The target is an invasion associated locus B family protein from Rhizobiaceae.

Target sequence: MPVSRLIIALVALFYNTAPAFSADCVKWKAEVWDVEGGRAMTAHICQPAKGNDREALLYVQCGEPGKLVLNYDDGGRGDPPGGNPEWNGPAVISTGDQSQEETLSYQAMDGILFLPFGSDSAVLAMLKSGSQITVAPKDAAFKTVSFPLSGSTAALSKLIASCARN

Starting minibinder sequence: MRRRSRSREDRDDRYRDYYERQRRVLLENGIDTSEFDQLYKEYQKYKDRHPLSKFIREMREMLKRFFREQQ

All structures and binding changes are computed predictions for each variant's interface, not measurements.

## Trial 1: Positions 1 and 24

Together, M1E and R24Q are predicted to diminish binding relative to the starting design, which remains the template (the best design so far). In the template, Met1 of the N-terminal loop rests against target Arg54, while Arg24 of helix 1 lies against target Arg77 and forms a salt bridge with Asp79. The variant cannot be placed reliably, so its contacts are unknown. Glutamine lacks the charge for that bridge, which may contribute.

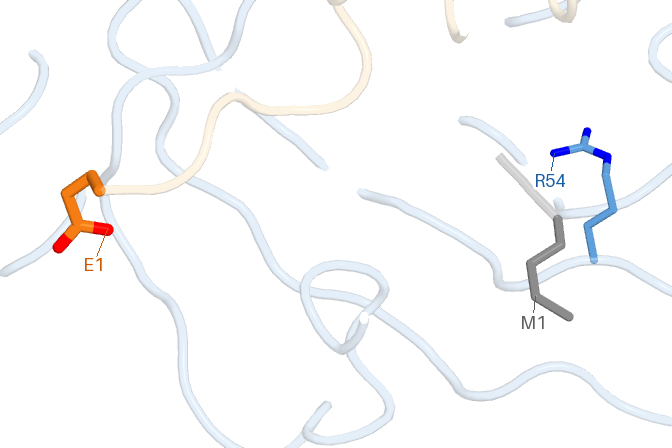
M1E is shown on the template's pose, with the old side chain in gray, the new one in orange and target Arg54 in blue. Each close-up shows one of several predicted models, with close polar atoms joined by dashes; the discussion ignores those that don't recur across predictions.

## Trial 2: Positions 4 and 24

Pairing R4Y with R24S is predicted to diminish binding, and neither swap is kept. Binder Arg4, in the loop, only grazes target Trp33, whereas binder Arg24 pairs with target Asp79. No dependable binding mode emerges for the variant. Loss of the charge at position 24 is again a plausible cause, though the tyrosine may also matter.

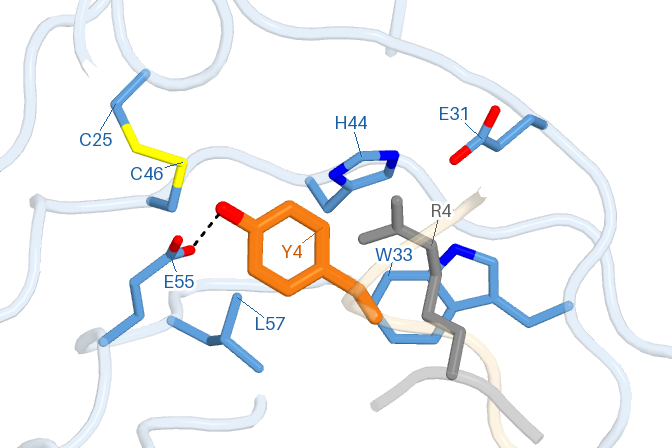
R4Y is shown with target residues including Trp33, Glu55 and Leu57.

## Trial 3: Positions 18 and 22

The helix 1 swaps Y18F and Q22F are predicted to boost binding, and this variant becomes the template. Binder Phe18 keeps the tyrosine's packing against target Ala108 and Met109. Where Gln22 only brushed target Tyr106 and Ala108, Phe22 packs against both and reaches Pro80 and Pro85. Covering this nonpolar patch with an aromatic ring probably helps, although neither swap is tested alone.

The binder also shifts. Its Arg4 gains a salt bridge to target Asp73, and its Arg21 gains a hydrogen bond to the backbone of target Gly78 while trading contact with Asp110 for Asp79.

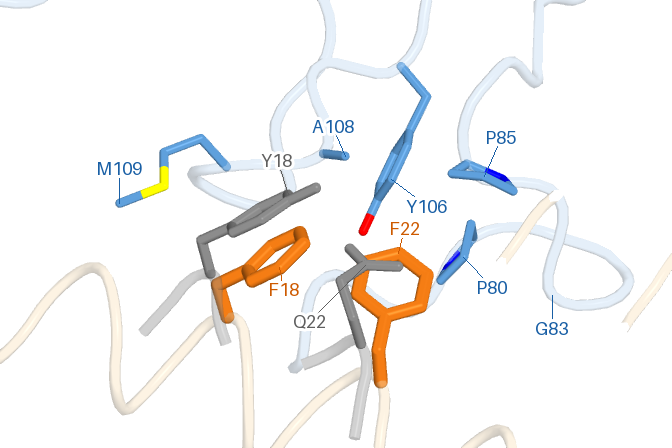
Y18F and Q22F are shown with target Pro80, Pro85, Tyr106, Ala108 and Met109.

## Trial 4: Positions 2 and 25

With R2N and V25I, a boost in binding is predicted, so both enter the template. On helix 1, Val25 only skimmed target Pro80 and Gly83, while the larger Ile25 sits against Asp79. Loop position 2 exchanges faint contact with target Arg54 and Glu55 for faint contact with Trp33. Binder Leu63 now meets target Pro85, and binder Arg4 loses its bridge to Asp73. Closer packing may explain the gain, but the swaps' contributions cannot be separated.

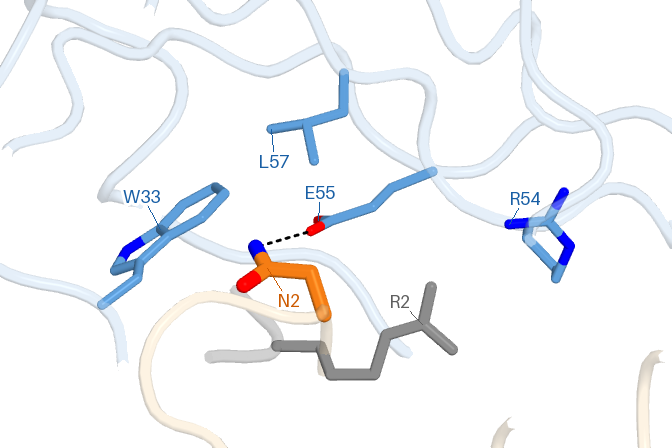
R2N is shown with target Trp33, Arg54, Glu55 and Leu57.

## Trial 5: Positions 21 and 67

R21S plus F67W is predicted to diminish binding sharply, leaving the template unchanged. Binder Arg21, on helix 1, hydrogen bonds to target Tyr106 and to the backbone of Gly78, Ala108 and Met109. Binder Phe67, on helix 3, lies against target Gly83. The variant has no trustworthy placement. Serine is probably too short to span the arginine's partners, though the bulkier tryptophan could add to the loss.

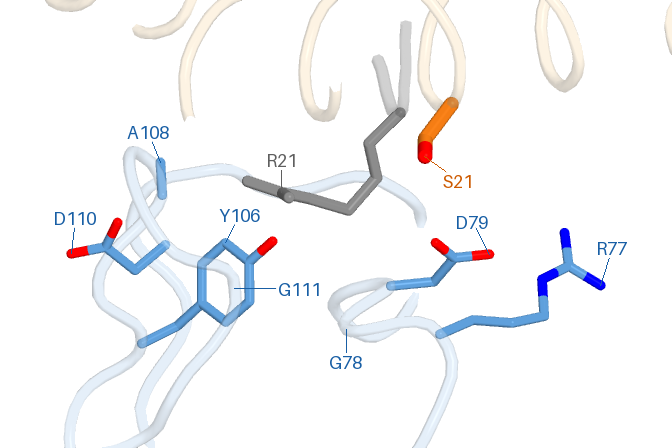
R21S is overlaid on the template's pose, with target Gly78, Tyr106 and Ala108 among the residues drawn.

## Trial 6: Position 24

On its own, R24I is predicted to diminish binding greatly and is discarded. Binder Ile24 makes only glancing contact with target Arg77, and the salt bridge to Asp79 is gone. Binder Met1 also leaves target Glu55, and binder Arg21 loses its bond to Gly78. In line with the glutamine and serine variants, this suggests that pairing with Asp79 outweighs any repulsion between Arg24 and the target's Arg77.

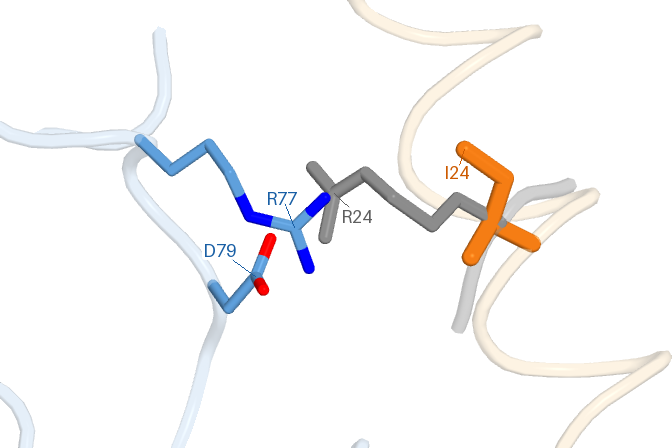
R24I is shown beside target Arg77 and Asp79.

## Trial 7: Position 5

The loop swap S5L is predicted to leave binding about the same and is not adopted. Binder Ser5 lightly touches target Trp33 and Asp34, whereas Leu5 packs against Val35. Binder Arg14 gains a salt bridge to target Glu36, but the binder loses contacts from Met1 to Glu55, Arg21 to the Gly78 backbone and Leu52 to Glu36. These gains and losses may offset each other.

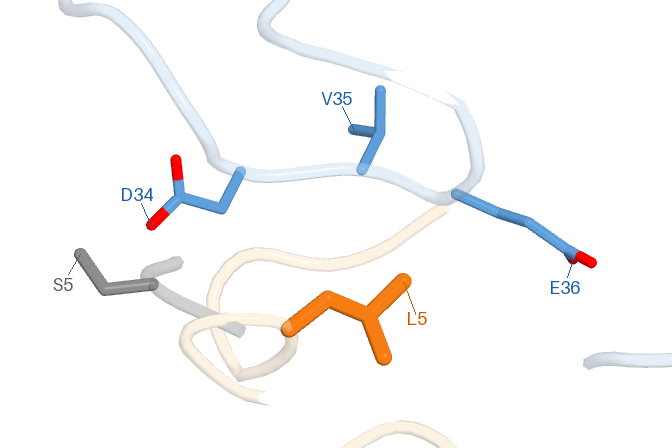
S5L is shown near target Asp34, Val35 and Glu36, with the template overlaid on the variant's pose.

## Trial 8: Positions 11 and 21

Combining R11Y and R21T is predicted to diminish binding severely, so the template stands. Both sit on helix 1, but Arg11 has no consistent target partner, while Arg21 bonds to the target's backbone and Tyr106. The variant's position on the target is uncertain. Threonine's short reach is the likelier explanation, although an effect of Tyr11 cannot be excluded.

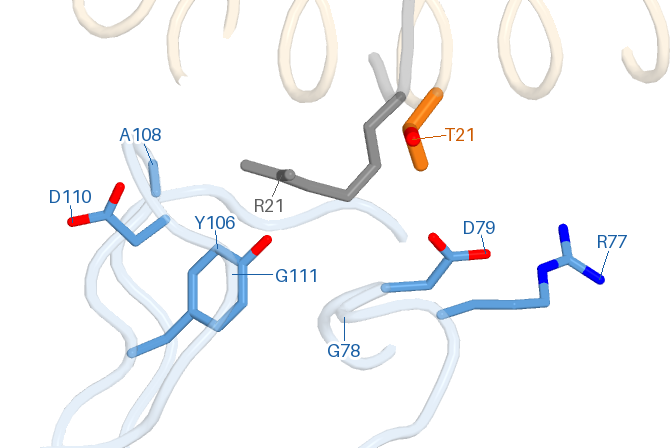
R21T is placed on the template's pose near target Gly78, Tyr106 and Ala108.

## Trial 9: Positions 15 and 21

Strongly diminished binding is predicted for Y15W with R21I, and both are dropped. In the template, Tyr15 of helix 1 has only marginal contact with target Met109, unlike the extensively bonded Arg21. No reliable complex is obtained. Isoleucine's side chain cannot donate hydrogen bonds, which may account for the result, though the tryptophan's share is unknown.

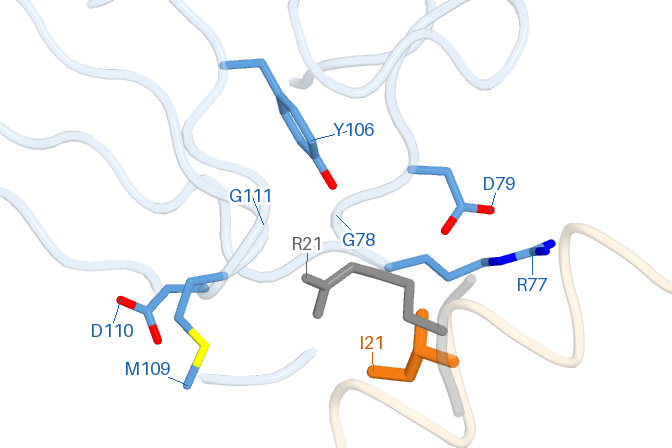
R21I is placed on the template's pose near target Gly78, Tyr106 and Met109.

## Trial 10: Position 21

R21K is predicted to diminish binding, and the template keeps its arginine. Binder Lys21 merely brushes target Arg77, Gly78, Asp79 and Tyr106, retaining none of the hydrogen bonds. Binder Glu61 also comes near the like-charged target Glu86, and binder Met1 leaves target Glu55. Positive charge alone thus seems insufficient: arginine's flat guanidinium group can bridge separated acceptors more readily than lysine's single amine.

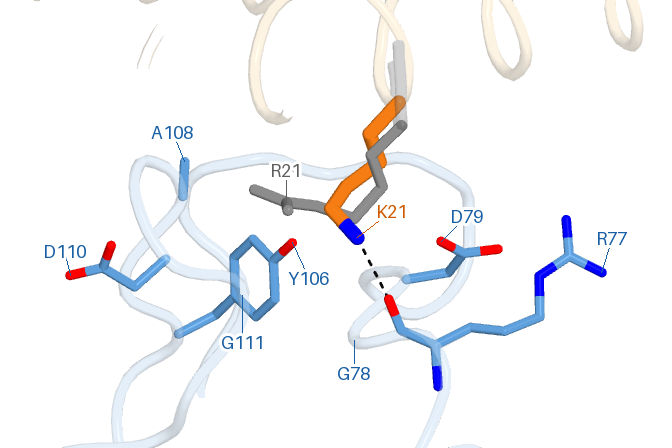
R21K is shown with target residues including Arg77, Gly78, Asp79 and Tyr106.

## Trial 11: Positions 18 and 67

F18I and F67T together are predicted to diminish binding markedly, and neither is retained. In the template, Phe18 covers target Ala108 and Met109, and Phe67 covers Gly83. The variant's contacts cannot be assigned with confidence. Smaller, beta-branched side chains may cover these surfaces less well and suit a helix less, but the loss cannot be traced to either position.

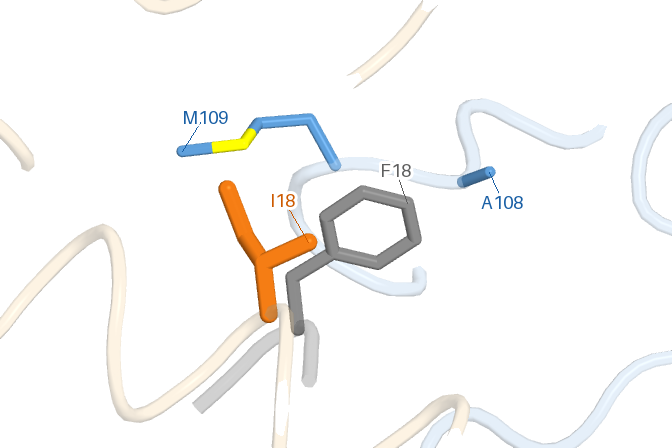
F18I is overlaid on the template's pose beside target Ala108 and Met109.

## Trial 12: Positions 64 and 67

On helix 3, K64D and F67R are predicted to diminish binding and are set aside. Binder Lys64 forms a salt bridge with target Glu86, whereas Asp64 puts a negative charge beside it. Position 67 moves from target Gly83 to Asn84. As the binder shifts, its Ile25 moves from target Asp79 to Pro80, and its Arg21 loses the bond to Gly78. Turning attraction into repulsion is a reasonable explanation, though K64D is not tested separately.

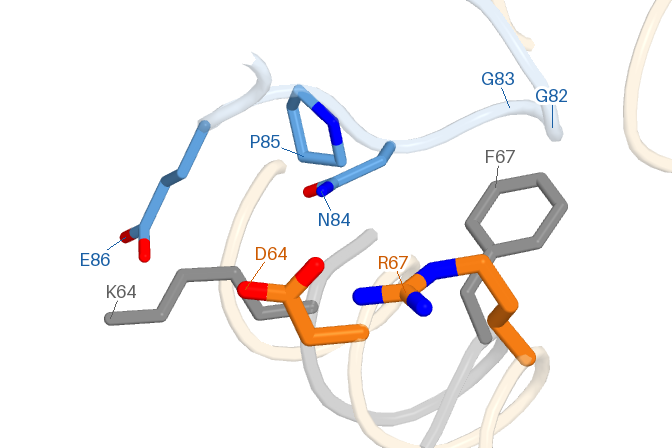
K64D and F67R are shown along the target loop from Gly82 to Glu86.

## Trial 13: Positions 18 and 25

Binding is predicted to diminish steeply with F18Y and I25K, so the template is unchanged. Binder Phe18 packs against target Ala108 and Met109, and binder Ile25 against Asp79, but the variant finds no convincing arrangement. Tyrosine made the same contacts at position 18 in the starting design, which points tentatively to Lys25. A lysine might be expected to suit Asp79, however, so the contacts do not settle the cause.

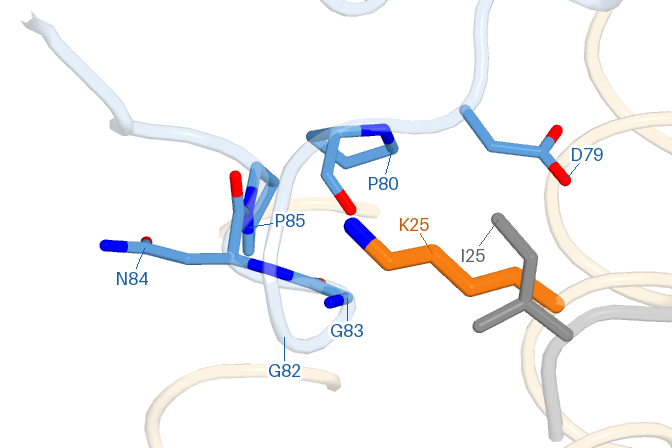
I25K is overlaid on the template's pose near target Asp79, Pro80 and Gly83.

## Trial 14: Position 21

The single swap R21M is predicted to diminish binding greatly and is rejected. Methionine is long and flexible but cannot donate the hydrogen bonds that binder Arg21 makes to the target backbone, and the variant cannot be positioned reliably. Taken with the serine, threonine, isoleucine and lysine variants, this suggests that the site needs both arginine's reach and its hydrogen bonding geometry.

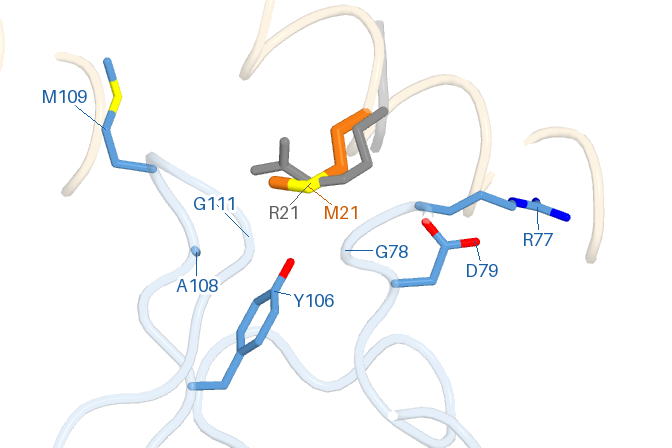
R21M is shown on the template's pose with target Gly78, Tyr106, Ala108 and Met109.

## Trial 15: Positions 2 and 52

Little change in binding is predicted for N2S with L52V, and the template stays. Binder position 2 trades a faint contact with target Trp33 for one with Glu55. On helix 3, Leu52 packs against target Glu36 and Met109, while the shorter Val52 has no lasting contact. Binder Met1 leaves target Glu55, but binder Tyr15 gains a hydrogen bond to target Glu36, which may compensate.

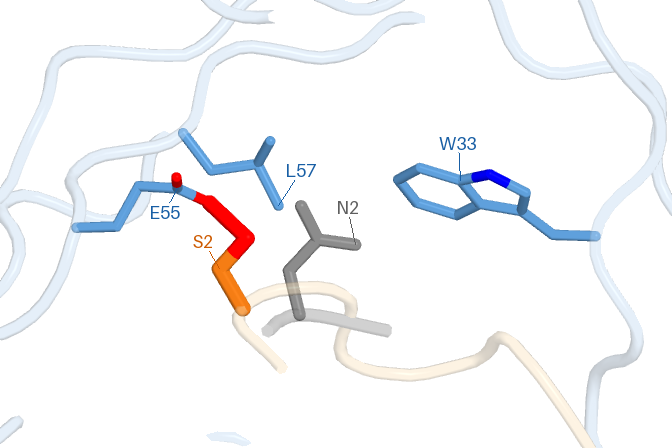
N2S is shown with target Trp33, Glu55 and Leu57.

## Trial 16: Position 22

F22D is predicted to diminish binding drastically, so phenylalanine remains. Binder Phe22 lies against target Pro80, Pro85, Tyr106 and Ala108, whereas the aspartate variant yields no credible complex. A short, charged side chain probably leaves this largely nonpolar patch uncovered and is costly to bury away from water.

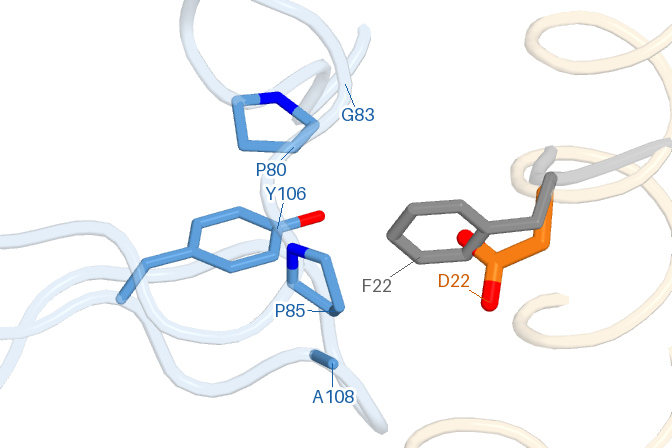
F22D is overlaid on the template's pose among target Pro80, Pro85, Tyr106 and Ala108.

## Trial 17: Position 29

N29K is predicted to boost binding and joins the template. On helix 1, Asn29 has no persistent target contact, while the longer Lys29 hydrogen bonds to the backbone of target Gly82. The binder shifts, bringing its Phe67 against target Asn84 and Pro85 and taking its Met1 off Glu55. The new bond and added packing plausibly give a better hold on the same target loop.

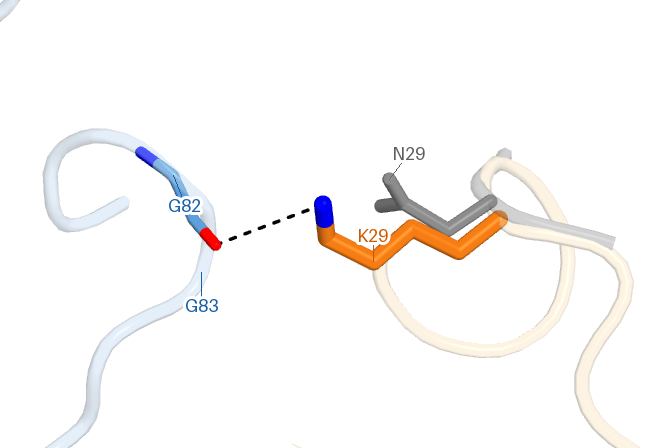
N29K is shown beside target Gly82 and Gly83.

## Final design

The best design carries R2N, Y18F, Q22F, V25I and N29K. It is predicted to bind far better than the starting design, and its interface is modelled with confidence.

Final sequence: MNRRSRSREDRDDRYRDFYERFRRILLEKGIDTSEFDQLYKEYQKYKDRHPLSKFIREMREMLKRFFREQQ

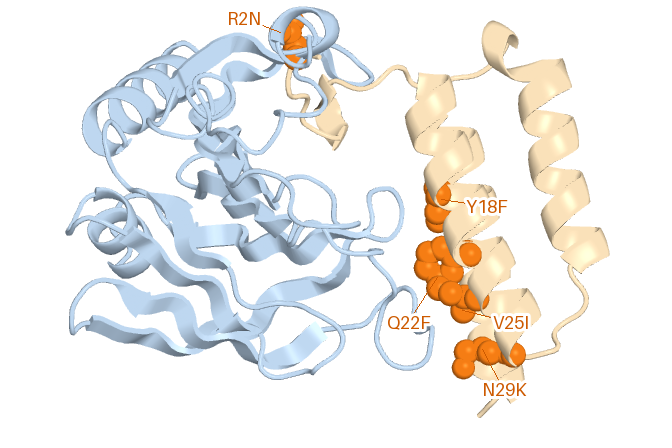
The final complex is shown with the target in pale blue, the binder in pale orange and the side chains that differ from the start as orange spheres.

## What the target favors

The predictions favor a binder whose helix 1 engages the target's Arg77 to Glu86 loop and Tyr106 to Asp110 segment. The clearest preferences are arginine at 21 for backbone hydrogen bonds, phenylalanine at 22 for the proline-lined patch, arginine at 24 for target Asp79, and lysine at 29 for the Gly82 backbone.

Paired swaps give less direct support for phenylalanine at 18 and 67, isoleucine at 25, and a positive charge at 64 facing target Glu86. Binder positions 2, 5 and 52 appear more tolerant. The predictions disfavor replacing Arg21, even with lysine, removing the charge at 24, and placing an acidic residue at 22 or, probably, at 64.